User: A phenylalanine on one of this target's strands touches both a strand and a helix of the starting minibinder. The target is a gamma-glutamylcyclotransferase AIG2-like domain-containing protein from the Microgenomates group.

Target sequence: MDICQTKCRVGNFKIIGKATLNGFALKFNKKSVDGSGKANIEIAKNSIVEGVVFELTEDKFELLDCFEKGYHRSKPINTLIDGKVTEVVTYLADSNRINNNLLPTVCYLNIIIEAAEMIGLSNSYQKNLKSFRAKKDR

Starting binder: MRYLFFFSASAIGVIFPADDEGAPFFSQLLEAAERINRGDDDDDDEDEEILERAIRRLRRMIRRARRRGEEDAVEILRAFLRLVERYLERLRRR

In silico complex, binder last:
């Protein structure tokens, strides 16, 4: 089917920079087909999530909708970019895909840790990432 | 235009949600990285090509961002490039 692929070929994006979401925590509770937990974020007092902000056209968001299986676009969330409060959206796990008893695989978690190191996310956040338990890949 | 916050830092897949060569390139890149990390060498030729393609695209994006004076973007794209290069090196060593 080409409707999604046709839309996917038209989008633009721009990298804005690193940013922090206050009041959210990273979890690995989105169920994958292999039984492991994939990354998700949830509201959590006194927690933060660090990441990267992209500026996208709607066409690019439609592309991501096709590829972020088991996730949906959030409503707007206020975040701080360069000292300025900016509205962002993100992809959150569908409620029927959440299982809080899952673990990420070691290989998946290592990709996230290595990316955080290369991007230069804060040392405390990198330490937090390294504290997650993981399970062996099959 | 809207802003996307991407939180997983498995950023290999985020950069390429669509490109000229195919809609699912993001999935291919993440899957290649996972195979490399677990030592699965069944698809090494394909995984090498996926990583090399990602490197070529990242280099083009870096050149474009530099011409536009987008220094924060250049730094992040270079980080992604180093990550992909690390995985290519890892694949070639086994």
């Amino acid at each position: 089917m080409d409707i999604c692929q046709t839309k996917c070929r038209v989008g633009n994006f721009k990298i804005i920079g690193k940013a922090t979401l206050n009041g959210f925590a990273l979890k690995f509770n989105k169920k994958s087909v292999d039984g492991s937990g994939k990354a998700n974020i949830e509201i959590a007092k006194n927690s933060i999530v660090e990441g990267v902000v992209f500026e996208l056209t709607e066409d690019k968001f439609e592309l991501l909708d096709c590829f972020e299986k088991g996730y949906h676009r959030s409503k707007p969330i206020n975040t701080l970019i360069d000292g300025k409060v900016t509205e962002v959206v993100t992809y959150l796990a569908d409620s029927n895909r959440i299982n809080n008893n899952l673990l990420p695989t070691v290989c998946y978690l290592n990709i996230i840790i290595e990316a955080a190191e290369m991007i230069g996310l804060s040392n405390s956040y990198q330490k937090n990432l390294k504290s997650f338990r993981a399970k062996k890949d099959r | 235009m809207r802003y996307l916050f991407f939180f997983s830092a498995s950023a290999i897949g985020v950069i390429f949600p669509a490109d000229d060569e195919g809609a699912p390139f993001f999935s291919q890149l993440l899957e290649a990285a996972e195979r490399i990390n677990r030592g699965d060498d069944d698809d090494d030729d394909e995984d090498e090509e996926i990583l090399e393609r990602a490197i070529r695209r990242l280099r083009r994006m870096i050149r474009r961002a530099r011409r536009r004076g987008e220094e924060d973007a250049v730094e992040i794209l270079r980080a992604f490039l180093r990550l992909v290069e690390r995985y290519l090196e890892r694949l070639r060593r086994r």

How do the two fit together?

Advisor: That residue is the target's Phe54. The binder's first strand pairs with target strands on both sides, along Val52 to Leu56 and at Val89. Its second and fourth helices lie against the target helix spanning Cys107 to Ile119. All structures and outcomes here come from computational prediction, with the interface scored rather than measured. Each mutant alters the binder and is compared with the reference, the best design so far.

User: What happens with isoleucine 76 to tyrosine, in the fourth helix?

Advisor: The mutant is far inferior by the score. Ile76 rests on the target's Ile15, Gly17 and Val52. Tyrosine leaves Gly17 and reaches Phe54 and Ile119, while the binder's Ala79 and Phe80 lose Ile119. The ring probably crowds out its neighbours.

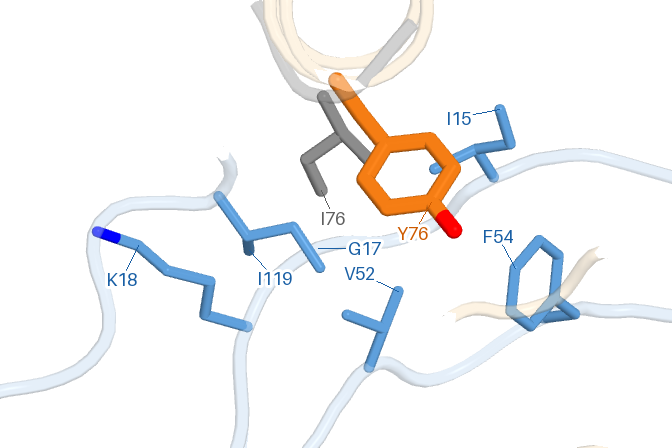
Isoleucine 76 to tyrosine near the target's Ile15, Val52 and Ile119, with the old side chain gray, the new one orange and target residues blue. Only one of the repeated predictions is pictured each time, with dashes for its possible hydrogen bonds; the text goes by what most predictions agree on, which may be fewer bonds.

User: And leucine 4 to alanine, in the first strand?

Advisor: By the score this mutant is superior, and it becomes the reference. Alanine gives up the target's Thr90 and Tyr91 but still touches Leu56 and Phe61 and keeps the backbone hydrogen bond to Phe54. The binder's Phe6 now reaches Tyr91, suggesting that a smaller neighbour lets it settle.

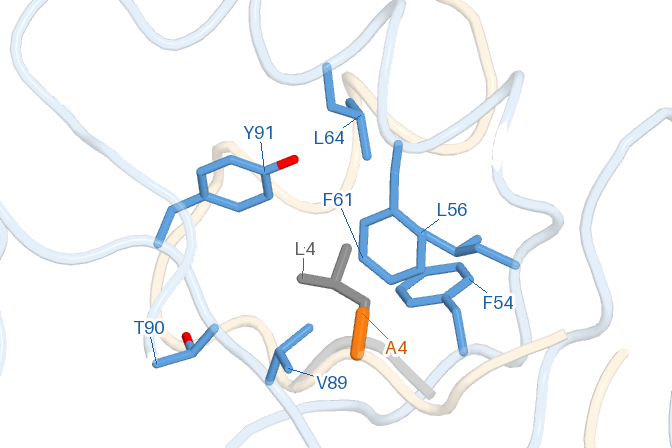
Leucine 4 to alanine beside the target's Phe54, Leu56, Phe61 and Tyr91.

User: What about phenylalanine 5 to tyrosine with serine 8 to phenylalanine?

Advisor: The pair is inferior by the score. Phe5 fills a largely hydrophobic pocket that includes the target's Ala19, Leu21, Val49, Val53 and Val88. Tyrosine abandons it for Tyr91, though the backbone bond to Val89 holds. Position 8, which only grazed the target's Ile112, now meets Ala39, Asn40 and Ile41. The vacated pocket is a plausible cause, but the replacements act together.

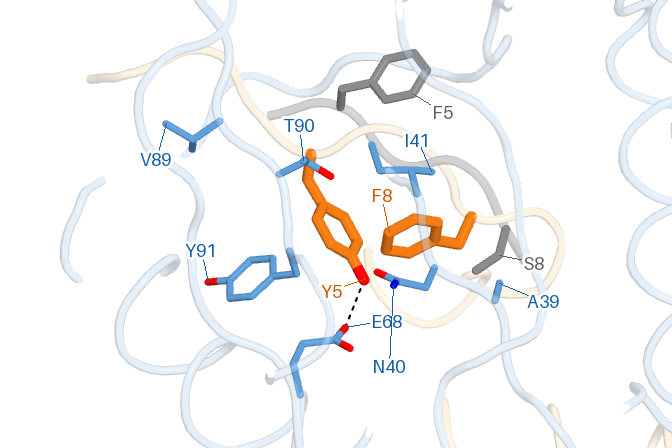
Phenylalanine 5 to tyrosine and serine 8 to phenylalanine, with the target's Ala39, Ile41, Val89 and Tyr91.

User: How does phenylalanine 7 to tyrosine fare?

Advisor: It is about level by the score, so the reference stays. Phe7 touches the target's Ala39. Tyrosine adds Asn40, Ile41 and Tyr91, including a hydrogen bond to the Tyr91 backbone. The hydroxyl seems to fit without bringing a net benefit.

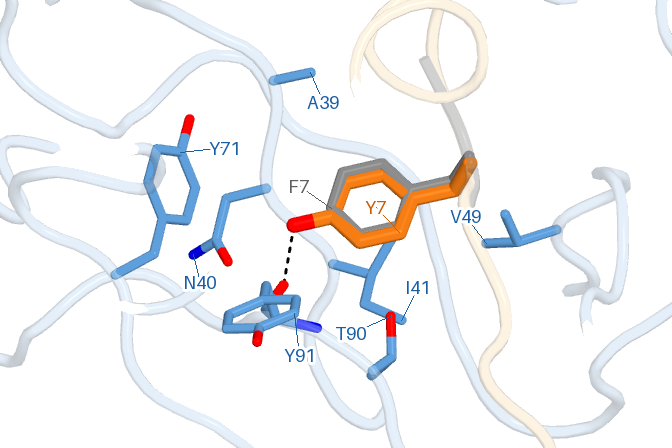
Phenylalanine 7 to tyrosine near the target's Ala39, Asn40, Ile41 and Tyr91.

User: And phenylalanine 5 to serine?

Advisor: The score marks this mutant as inferior. Serine leaves the pocket empty, its backbone bonds to the target's Val52 instead of Val89, and the binder shifts, breaking the backbone bond from its Arg2 to the target's Leu56. The phenyl ring appears to hold the strand in register.

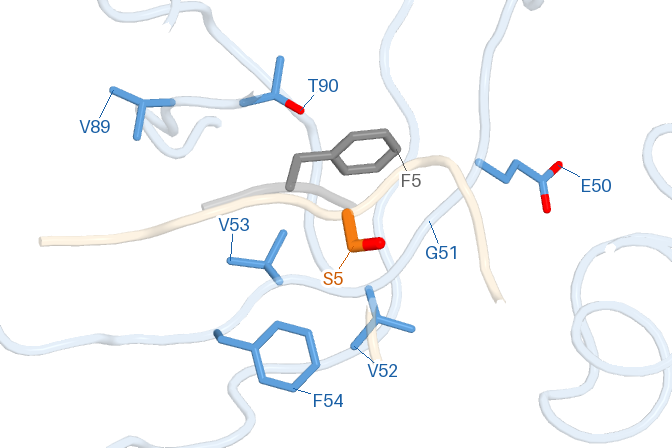
Phenylalanine 5 to serine beside the target's Val52, Val53 and Val89.

User: What does leucine 83 to asparagine do in the fourth helix?

Advisor: It makes the design far inferior by the score. Leu83 lies against the target's Glu114, Ala115 and Met118. Asparagine keeps only Met118 of these and hydrogen bonds to the backbone of Glu117 and Met118. The binder moves, losing contacts as distant as the target's Phe67. Polar bonds seem a poor substitute for nonpolar packing here.

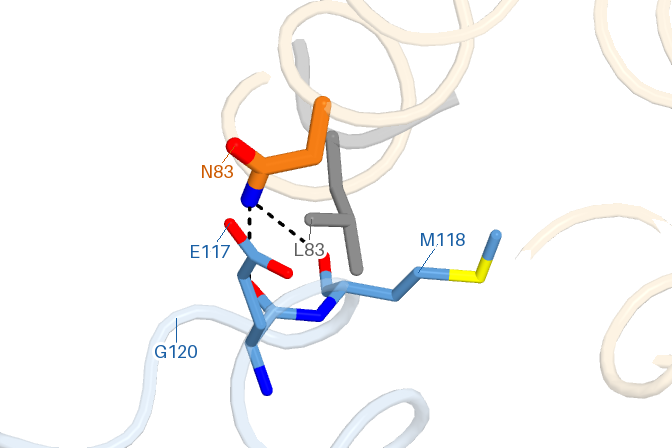
Leucine 83 to asparagine near the target's Glu117 and Met118, with the old binder overlaid on the new pose.

User: What about methionine 1 to serine with tyrosine 3 to alanine?

Advisor: Together they are superior by the score, and both carry forward into the new reference. Met1 touches the target's Glu55, Leu56 and Thr57, whereas serine keeps only Glu55 and hydrogen bonds to it. Alanine sheds the tyrosine's contacts with Ile16, Val53, Glu55 and Thr86, retaining Val88 and the backbone bond to Val89. The binder's Arg2 gains a salt bridge to the target's Glu87. Less bulk may help the strand seat itself, though neither replacement can take the credit alone.

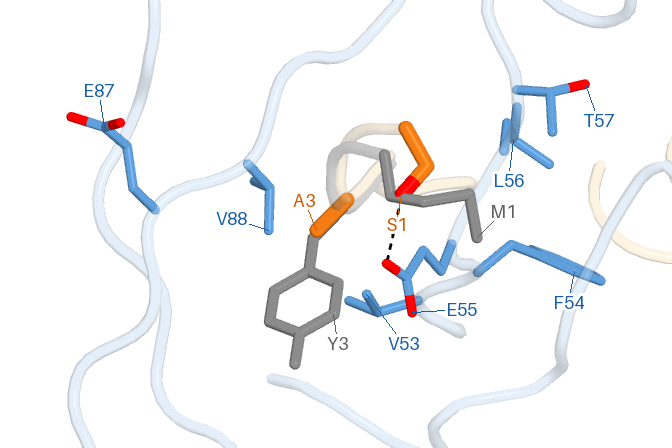
Methionine 1 to serine and tyrosine 3 to alanine, with the target's Val53, Glu55, Glu87 and Val88.

User: And aspartate 19 to glutamate, in a loop?

Advisor: That mutant is inferior by the score. Aspartate has no lasting target contact, and glutamate merely brushes the target's Arg9. Farther off, the binder's Phe26 loses the target's Tyr108 and Ile111, while its Glu34 gains a salt bridge to Lys38. The local contacts do not explain the decline.

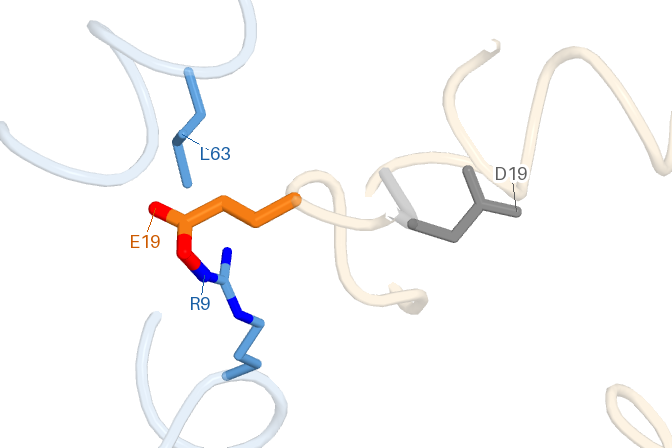
Aspartate 19 to glutamate near the target's Arg9 and Leu63, with the old binder overlaid on the new pose.

User: How about alanine 4 to isoleucine?

Advisor: By the score, it is far inferior. Isoleucine has the same target partners as alanine: Phe54, Leu56 and Phe61. However, the binder's Phe6 loses Leu56 and Leu64, and its Arg2 loses Glu87. As with leucine, bulk here seems to hinder the neighbours, and branching next to the backbone may add to the strain.

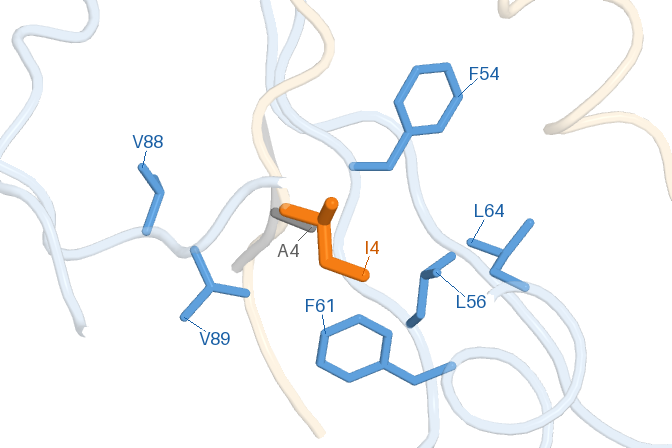
Alanine 4 to isoleucine beside the target's Phe54, Leu56 and Phe61.

User: What of alanine 9 to phenylalanine with phenylalanine 26 to tyrosine, in the first and second helices?

Advisor: This combination is inferior by the score. Position 9 keeps the target's Ile111 but trades Ile112 for Ala115. Phe26 lies on the target's Tyr108 and Ile111, whereas tyrosine finds no stable partner. Either replacement could be disturbing the packing around Ile111.

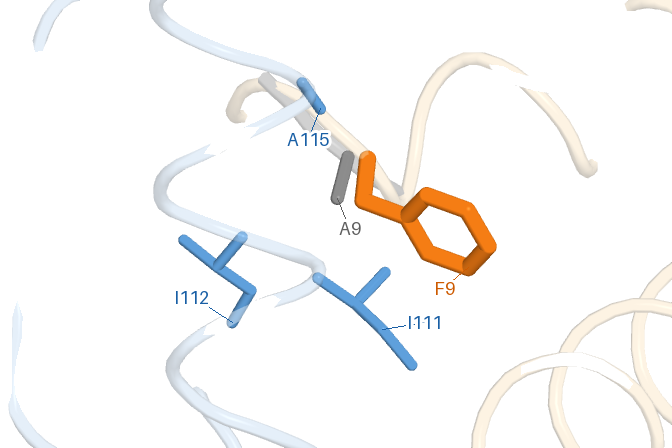
Alanine 9 to phenylalanine near the target's Ile111, Ile112 and Ala115.

User: And phenylalanine 6 to glycine with phenylalanine 26 to tyrosine?

Advisor: The mutant ranks as inferior by the score. Glycine keeps the backbone bond to the target's Val52 but forfeits the ring's packing on Phe54, Leu56, Leu64 and Tyr91. Tyr26 leaves Tyr108 and Ile111 for the target's Phe67, hydrogen bonding to its backbone. Two hydrophobic patches change at once, so the blame cannot be divided.

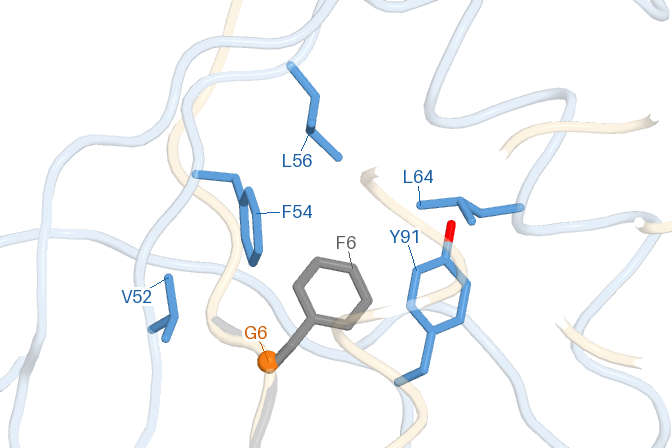
Phenylalanine 6 to glycine, with the target's Val52, Phe54, Leu56, Leu64 and Tyr91.

User: What happens with serine 10 to arginine, in the first helix?

Advisor: The result is inferior by the score. Serine makes no regular contact, while arginine forms a salt bridge with the target's Glu68 and a hydrogen bond to Tyr71. Meanwhile the binder's Phe6, Ala9 and Ile15 lose the target's Leu64, Ile111 and Phe54, respectively. The new polar bonds may come at the expense of hydrophobic packing.

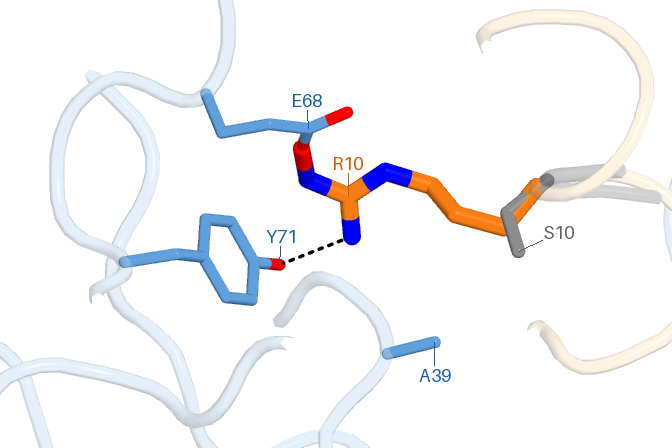
Serine 10 to arginine near the target's Glu68 and Tyr71.

User: And phenylalanine 6 to glycine by itself?

Advisor: Alone, it is inferior by the score. The backbone bond to the target's Val52 survives, but the packing on Phe54, Leu56, Leu64 and Tyr91 disappears. This replacement is therefore enough to do harm, probably by leaving a hydrophobic gap and making the strand more flexible.

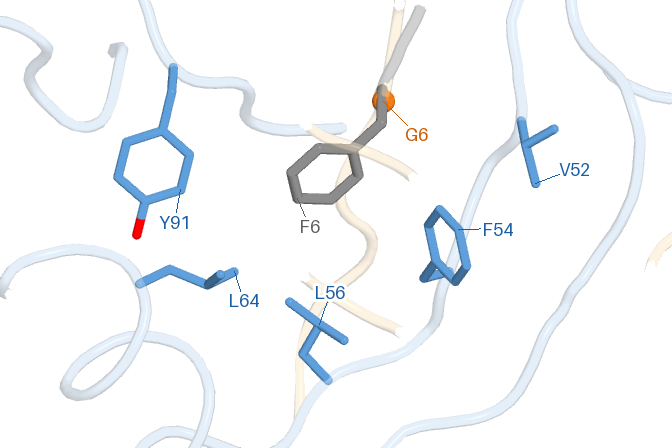
Phenylalanine 6 to glycine beside the target's Phe54, Leu56, Leu64 and Tyr91.

User: How does alanine 9 to phenylalanine fare with aspartate 19 to glutamate?

Advisor: By the score, the two are inferior to the reference. Phe9 keeps the target's Ile111 but loses Ile112, and position 19 stays out of contact. The binder's Phe26 and Leu29 also come off Ile111. Since the glutamate is unfavorable by itself, the ring's own effect remains uncertain.

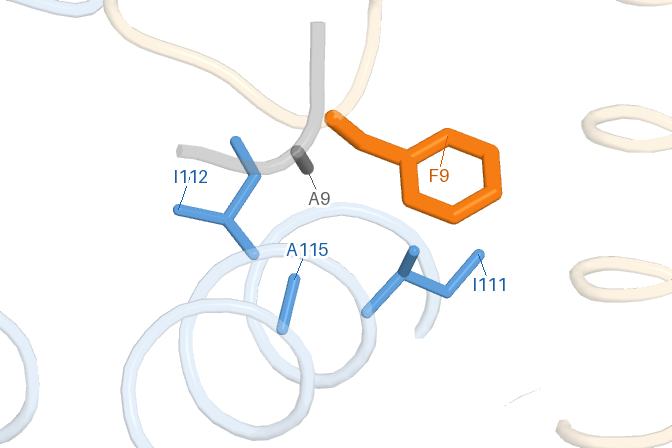
Alanine 9 to phenylalanine, with the target's Ile111, Ile112 and Ala115.

User: What about serine 10 to arginine with alanine 18 to leucine?

Advisor: This mutant is inferior by the score. Arg10 again pairs with the target's Glu68 and touches Tyr71. In the loop, leucine keeps alanine's contact with the target's Phe67 and adds Gln5. The binder's Phe26 and Leu29 lose Ile111, so the added contacts apparently fail to offset lost packing.

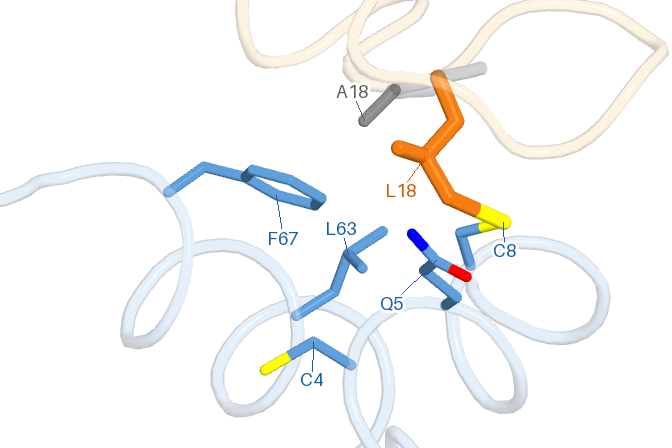
Alanine 18 to leucine near the target's Gln5 and Phe67.

User: And serine 8 to proline with serine 10 to arginine?

Advisor: The score puts it roughly even with the reference, which stays. Ser8 touches only the target's Ala116, while proline also nestles against Gly51, Ala115, Ile119 and Leu121. Arg10 bridges to Glu68. Because arginine alone is unfavorable, proline may be compensating, through its nonpolar ring or its fit at the start of a helix.

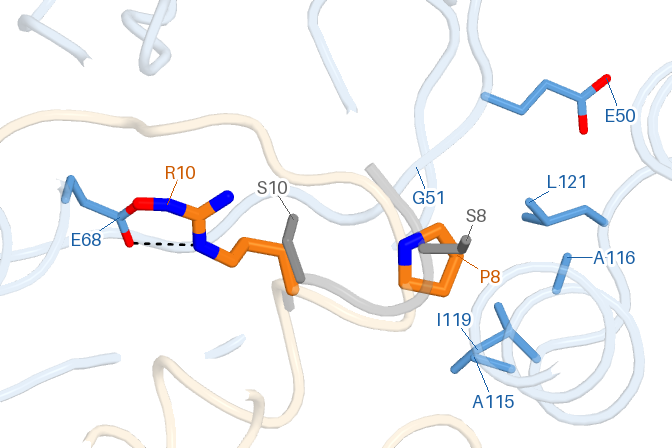
Serine 8 to proline and serine 10 to arginine, with the target's Glu68, Ala116, Ile119 and Leu121.

User: What does phenylalanine 6 to glycine do with glutamate 21 to aspartate?

Advisor: It comes out inferior by the score. Glycine again retains only the backbone bond to the target's Val52, and loop position 21 has no consistent contact with either side chain. The missing ring is the likely cause, since that loss is unfavorable alone.

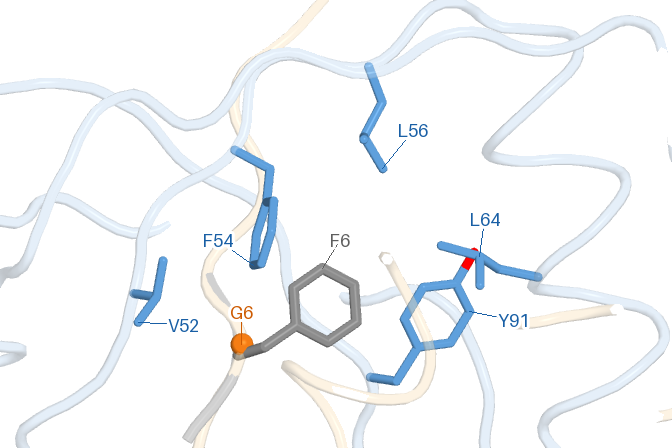
Phenylalanine 6 to glycine near the target's Val52, Phe54, Leu64 and Tyr91.

User: Which design is best overall?

Advisor: The one combining methionine 1 to serine, tyrosine 3 to alanine and leucine 4 to alanine. It is far superior to the start by the score, and its interface is predicted with confidence.

Final binder: SRAAFFFSASAIGVIFPADDEGAPFFSQLLEAAERINRGDDDDDDEDEEILERAIRRLRRMIRRARRRGEEDAVEILRAFLRLVERYLERLRRR

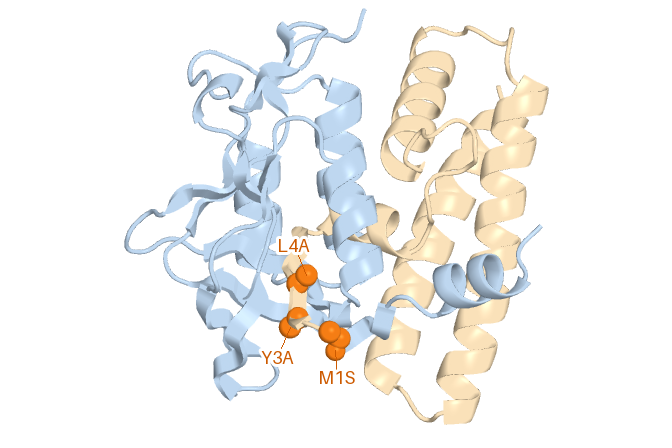
The final complex, with the target pale blue, the binder pale orange and the side chains that differ from the start as orange spheres.

User: So what does this target want from a binder?

Advisor: The predictions favor a strand whose backbone pairs with the target's Val52, Phe54, Leu56 and Val89. Its beginning does best with small side chains: alanine at binder position 4, and serine and alanine together at 1 and 3. Two rings follow, Phe5 in the pocket around the target's Leu21 and Val53, and Phe6 against Phe54, Leu56, Leu64 and Tyr91. Binder position 7 accepts phenylalanine or tyrosine.

On the helices, the predictions favor aliphatic side chains, with Ile76 on the target's Ile15 and Val52, and Leu83 by Glu114 and Ala115. The best design also packs Ala9 and Phe26 on the target's Ile111, though their individual value is less certain.

They disfavor bulk at binder position 4, tyrosine at 76, a polar replacement at 83, and removing the ring at 5 or 6. Added salt bridges and hydrogen bonds, such as those from arginine at 10, are not expected to strengthen binding when hydrophobic packing is lost in exchange.